Shaping a nanobody against an MmcQ/YjbR family protein

A methionine on a helix, with leucine and valine nearby and acidic residues around them, marks the site studied here. The target is an MmcQ/YjbR family DNA-binding protein from Alphaproteobacteria, possibly a single domain of it, and the binder is a 118-residue nanobody. All structures and effects on binding described here are predicted by computer, and none is measured.

Target sequence: MTTRDLTNKICASLPGSENSDPWKDVGKSADHDGPRHDVWKIGGKMYACVGSKTPGVSVKTDSIETAQMLIDVGLGTKAPYFHRSWVLLNEDVDEDELRHRLIGAYKIIRGKLTKKAQAALPPFEG

Starting nanobody: QVQLVEYGGGSVQAGGYLRLSCVASGSVSSIRSMGWYRQAPGKERELVASISSSGSTRYADSVKGRFTISRDNAKNTVYLQMNSLKPEDTAVYYCAALPRYSPTSLYWGQGTQVTVSS

The two are predicted to dock like this:
């Protein structure tokens, strides 16, 4: 199972989590075999992204300091095109670490939604 | 859970030195990395130095050659030796620990004040 497949499986299991591919050009070409992205959102806000060409998965962390320390220990690198509180997790992180970071990113973004938006989502117990 | 307690802060004149220590207790085997951050009034908290469980170190450019981070695994303690102190080093210094699995955020100590007067 690839890192993309495992990420998608985990993120799809999270309440109210939605997938999109904003670079997909539906309806402009009969040959839809271009690069694929998997962008995961909660309440319309991104918490994780699997890019088409860069190995690994970009995830939101709670702070610049957390992202930096994850990089320092060799779990990831700077996430290009994201705020410094994001980290690009390496493709070779184990499943437990990947799950932990994806659920953490989801919780961070879900918790930043307005109270009205959170109340409209299915419950999440952690 | 992990608790972090900082020691060794205080006031010194420029050119002086201080040694900070951070003692970790609780589920210390769950710590992947420890480090020192600092925050001056009105500024964002910034990394000063970090050390991984394998001993790999990282330093902010502003402190390289002046500060040294080290650890004593037997005491679950991380040290920051601060030499050639400058007024710009004045800040609250925080110890932080990155857990291996849970939680996803850092553990933080309460902070210790370092004041460097000219």

Residues are numbered sequentially along each chain, without an antibody numbering scheme. At the start, the binder's Y37, L98 and L106 surround the target's M69, with L98 also reaching L70, and L106 reaching E65 and T66. Binder R32 rests on target L75 and forms a salt bridge with E97, binder R58 lies against D72, and binder Y101 makes a backbone hydrogen bond to H100. Each round alters the nanobody and is compared with the parent sequence, the best design up to that point.

The first round tries L98W in CDR3, which comes out behind in the prediction. The leucine fits against the target's M69 and L70, whereas the tryptophan variant finds no reliable docking position. A rigid double ring may be too bulky for this hydrophobic spot. The parent sequence stays.

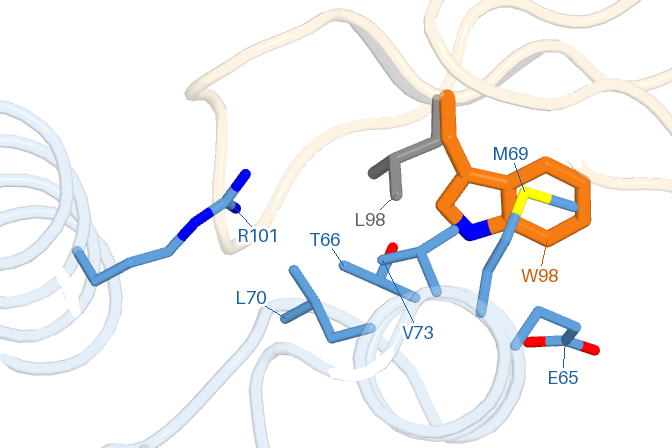
L98W, laid onto the earlier pose near target M69, L70 and V73, with the old side chain gray, the new one orange and target residues blue. Here and below, any dashes link polar atoms that lie close in one sampled model; some don't hold up in repeat predictions, and the text doesn't count them.

M34T, in CDR1, is expected to help greatly. The binder's methionine has no consistent contact with the target, and the threonine only grazes M69. So faint a contact does not explain the gain, though a shorter side chain might let the loop settle differently. T34 enters the parent sequence.

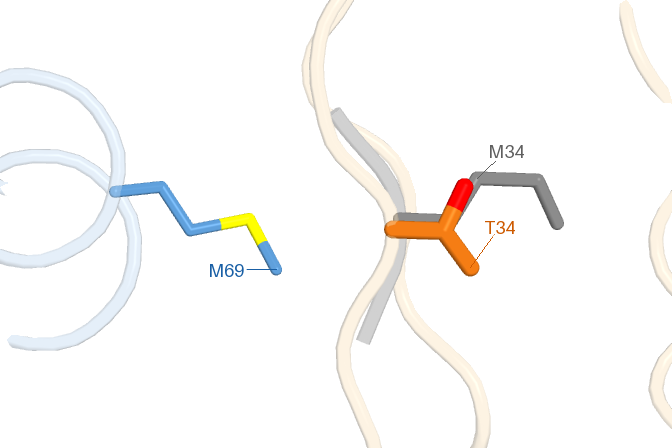
M34T beside target M69.

The next round combines G35Y in CDR1 with L98R and Y101N in CDR3, and is computed to be strongly unfavorable. In the parent, G35 brushes the target's M69, L98 sits against M69, L70 and V73, and Y101 bonds through its backbone to H100. The variant cannot be placed with confidence. Crowding near M69 and a charge on the hydrophobic patch are both plausible causes, but the swaps cannot be judged separately, and all are discarded.

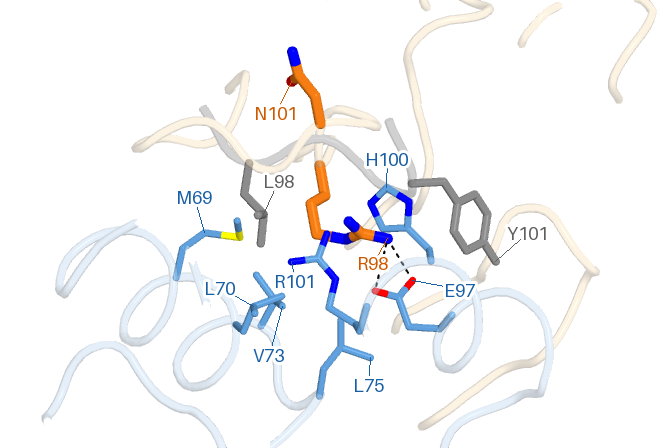
L98R and Y101N, with target residues including M69, L70, V73 and H100.

With S33G in CDR1, the design comes out far ahead in the prediction. The serine presses on the target's V73, while the glycine only skims V73 and M69. The gains appear elsewhere, as binder S50 meets M69, R58 meets D72 and T104 meets the target's G104. Removing a side chain may let the surrounding surfaces fit more closely. G33 is carried forward.

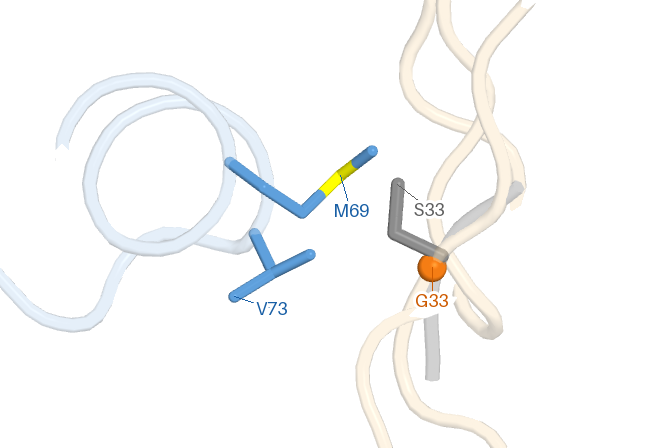
S33G next to target M69 and V73.

Y101K, in CDR3, makes little difference to predicted binding. Lysine keeps the backbone hydrogen bond that tyrosine makes to the target's H100, a bond that does not require any particular side chain. The parent sequence retains Y101.

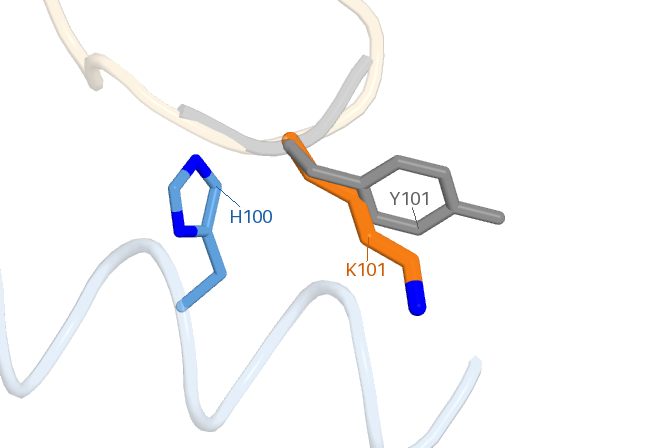
Y101K with target H100.

L106Y, also in CDR3, is expected to hurt badly. Leucine lies across the target's E65, T66 and M69. Tyrosine keeps only M69, adding a hydrogen bond to its backbone, and the whole binder shifts. Framework residues Y37 and L47 gain contact with target D72, but Y37 leaves E65 and the binder's R45 loses its salt bridge there. The new bonds seem a poor exchange for the original fit, and leucine stays.

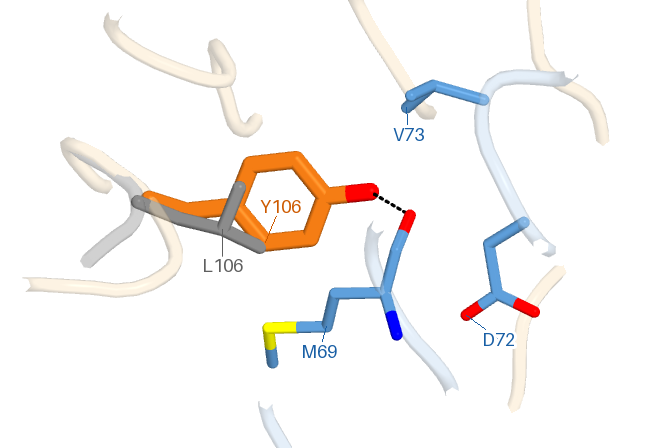
L106Y near target M69, D72 and V73, with the old binder laid onto the new pose.

The neighboring swap S105G comes out level in the prediction. Serine rests on the target's D62, while glycine lightly touches D62 and T66. Backbone hydrogen bonds form from binder R100 to target R101 and from binder L106 to T66, but the one from binder T104 to R101 disappears. These and other small exchanges appear to cancel, and the swap is not adopted.

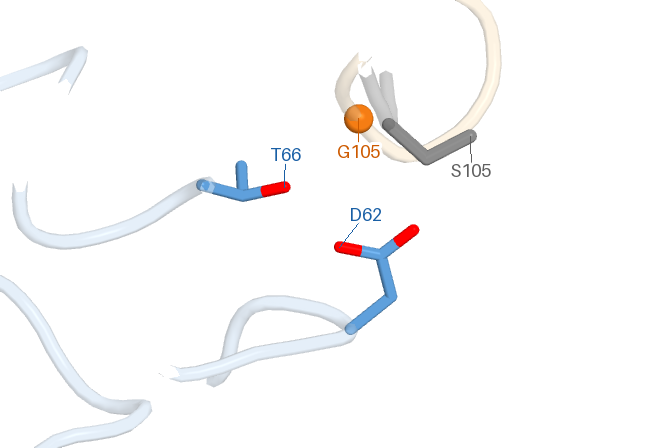
S105G alongside target D62 and T66.

P103Y, in CDR3, is computed to be unfavorable. Proline hardly reaches the target's H100, whereas tyrosine spreads over H100, I103 and K107. Next door, however, binder T104 loses its contact with H100 and its backbone bond to target R101. In this parent, the larger side chain may gain its surface at the expense of the loop's seating. The parent sequence is unchanged.

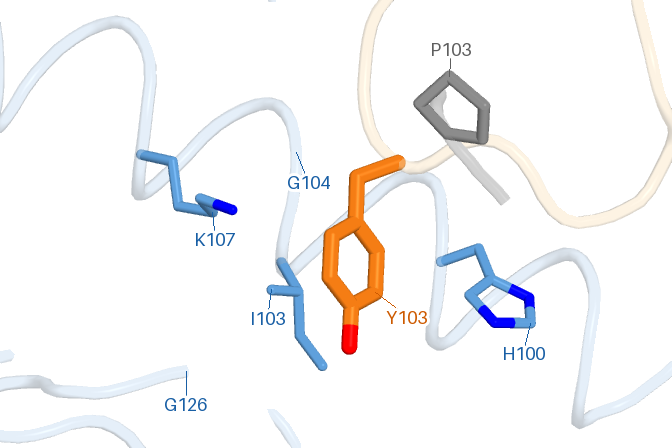
P103Y by target H100, I103 and K107, with the old binder laid onto the new pose.

For Y101R, the predicted effect is neutral. Arginine preserves the backbone bond to the target's H100, although binder S105 slips off D62. Like lysine, it suggests that the backbone matters most at this position in the current pose. Tyrosine remains.

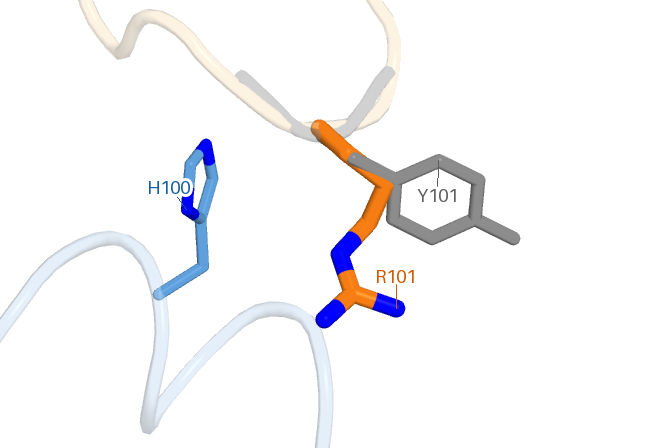
Y101R with target H100.

T104K, in CDR3, comes out far behind in the prediction. Threonine nestles against the target's H100 and G104 and makes a backbone bond to R101. Lysine has no lasting contact, and the bond from binder Y101 to H100 goes too. A long, positive side chain probably fits poorly so close to the helix and its positively charged R101. T104 stays.

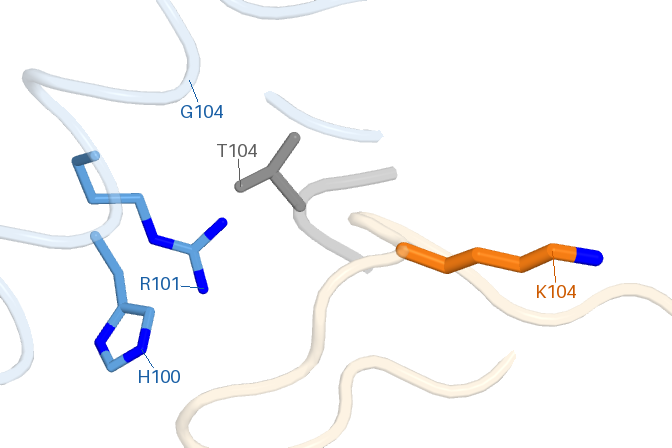
T104K near target H100, R101 and G104.

The following round joins R32L in CDR1 with P103Y and S105G in CDR3, and the set is computed to be favorable. Binder position 32 gives up the target's L75 and the salt bridge with E97, and its leucine settles on V73, a natural hydrophobic partner. Binder Y103 covers H100 and I103, and G105 makes a backbone bond to D62. The binder's Y101 now also lies against target D94 and hydrogen bonds to it, while T104 loses its packing on the helix.

Alone, P103Y is predicted to hurt and S105G to change little. R32L is never tested alone, so it may supply the gain, or the swaps may depend on one another. All three enter the parent sequence.

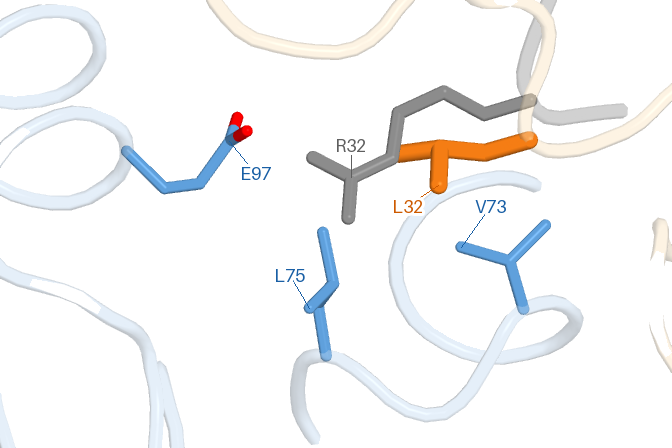
R32L with target V73, L75 and E97.

Y101W is expected to hurt. In this parent, the tyrosine lies along the target's D94, D96, E97 and H100, with a hydrogen bond to D94 and backbone bonds to E97 and H100. Tryptophan merely brushes H100, and binder T104 and G105 lose their backbone bonds, although binder R100 gains a salt bridge with E97. Since lysine and arginine are tolerated in the earlier parent, the loss may reflect tryptophan's broad ring or the closer fit that tyrosine now has. Y101 is kept.

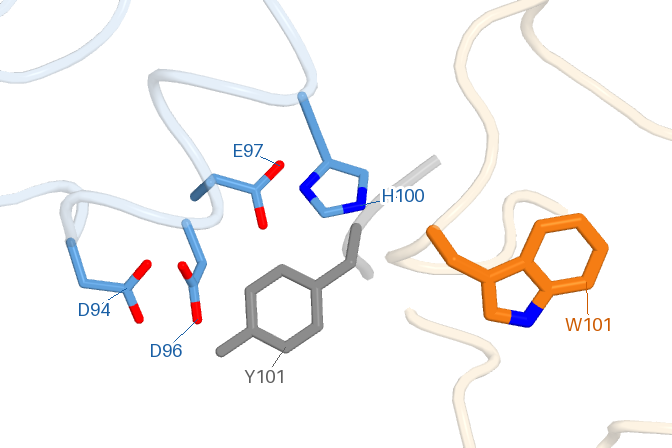
Y101W among target D94, D96, E97 and H100.

Together, L32R in CDR1, R58G in CDR2 and L106R in CDR3 come out far behind in the prediction. The parent's L32 touches the target's V73, its R58 lies on Q68 and forms a salt bridge with D72, and its L106 covers E65, T66 and M69. No dependable pose emerges for the variant. It trades hydrophobic side chains for charged ones and removes an ion pair at once, so no single swap can be blamed. None is retained.

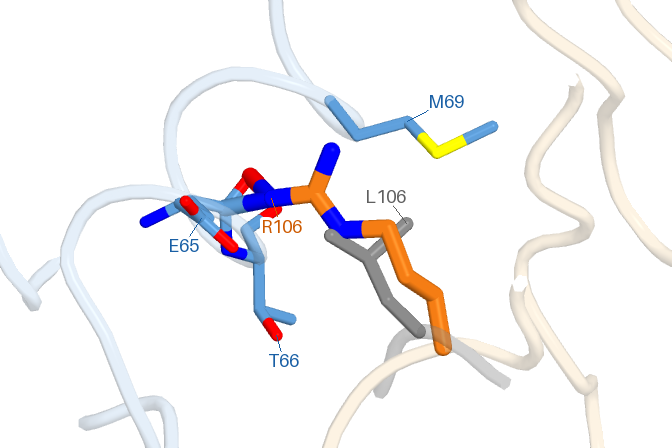
L106R with target E65, T66 and M69.

S54D, in CDR2, leaves predicted binding about where it is. Neither serine nor aspartate holds a contact with the target, which probably explains why the added charge matters so little. Nearby, binder S52 gains a hydrogen bond to the backbone of target D72, without a clear benefit. The parent sequence keeps S54.

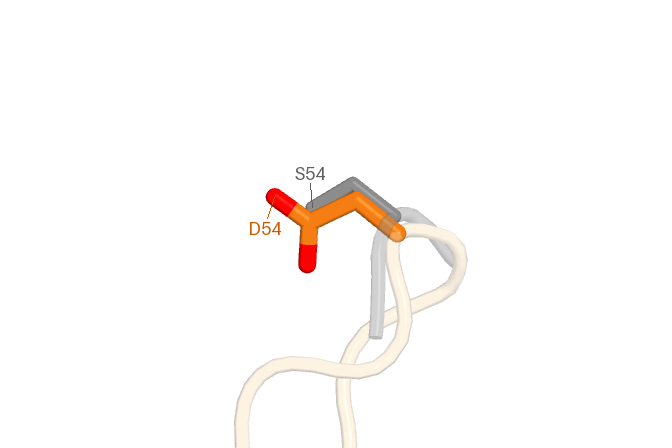
S54D, with no target residue close enough to be drawn.

S102D, in CDR3, is likewise computed to be neutral. Both residues bond through the backbone to the target's R101, and the aspartate forms no salt bridge with it. Binder P99 gains a backbone bond while T104 and G105 lose theirs. Placing a charge near its opposite evidently need not help, and serine stays.

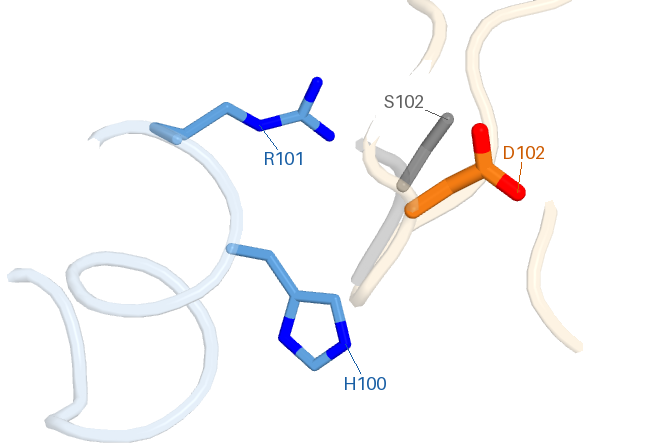
S102D beside target H100 and R101.

L106I is expected to hurt severely. Isoleucine touches the same target residues as leucine, E65, T66 and M69, but lacks the backbone bond to T66. Binder Y37 leaves E65 for D72, and L32 moves from V73 to L75 and E97. Isoleucine branches closer to the backbone, which may disturb the fit. Taken with the tyrosine result, this suggests that leucine's particular shape matters, and L106 remains.

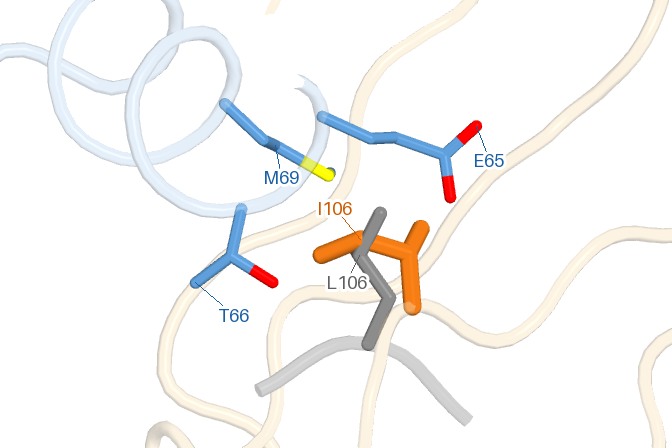
L106I against target E65, T66 and M69.

G105A is computed to be highly unfavorable. Glycine makes a backbone bond to the target's D62, whereas alanine leans on T66, and its binder neighbors T104 and L106 lose their backbone bonds to target R101 and T66. Serine does as well as glycine in an earlier parent, so size alone is an incomplete explanation. The present loop may need a backbone shape that glycine adopts more easily. The swap is rejected.

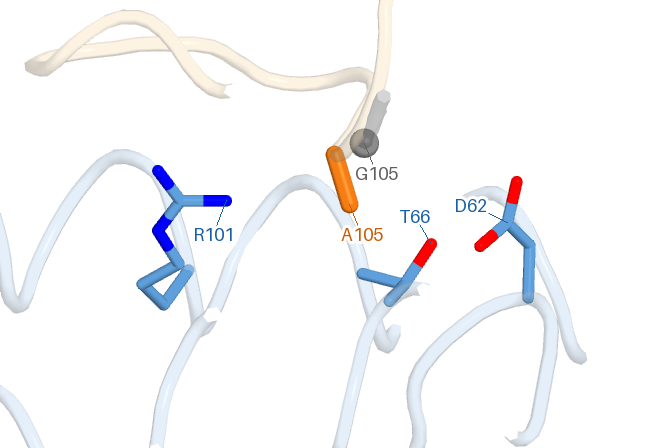
G105A near target D62, T66 and R101.

The best design overall carries R32L, S33G, M34T, P103Y and S105G. It comes out far ahead of the starting nanobody in the prediction, and its interface is modelled with confidence.

Final nanobody: QVQLVEYGGGSVQAGGYLRLSCVASGSVSSILGTGWYRQAPGKERELVASISSSGSTRYADSVKGRFTISRDNAKNTVYLQMNSLKPEDTAVYYCAALPRYSYTGLYWGQGTQVTVSS

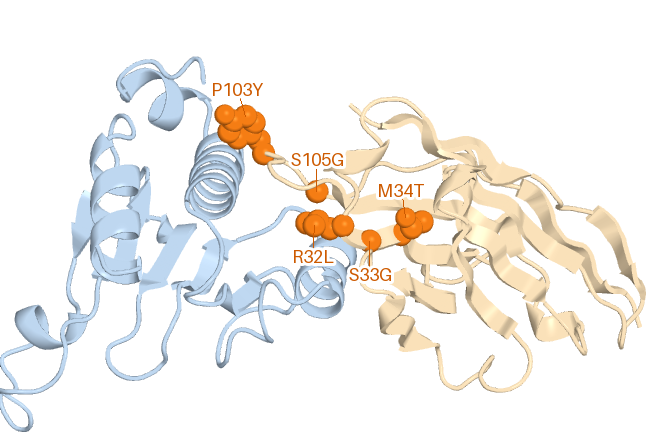
The whole final complex, with the target pale blue, the binder pale orange and side chains that differ from the start as orange spheres.

The predictions favor a binder that fits the target's M69, L70 and V73 with hydrophobic side chains of moderate size: leucine at binder positions 98 and 106, small residues at 33 and 34, and, as part of a combined change, leucine at 32. Around this patch, polar partners meet the target's acidic residues. Binder R45 pairs with E65, R58 and S50 with D72, and R100 and Y101 with D94, while Y37 and W108 rest on E65. These are modelled contacts, mostly untested by single swaps.

CDR3 supplies backbone hydrogen bonds to the target's D62, T66, E97, H100 and R101. In the final loop, the predictions favor tyrosine at binder position 101, compact threonine at 104 and glycine at 105, with tyrosine at 103 succeeding only alongside its companion swaps. Binder positions 54 and 102 tolerate aspartate without gain. The changes computed to be unfavorable, and so to be avoided, are tryptophan at 98 or 101, lysine at 104, alanine at 105, and tyrosine or even isoleucine at 106.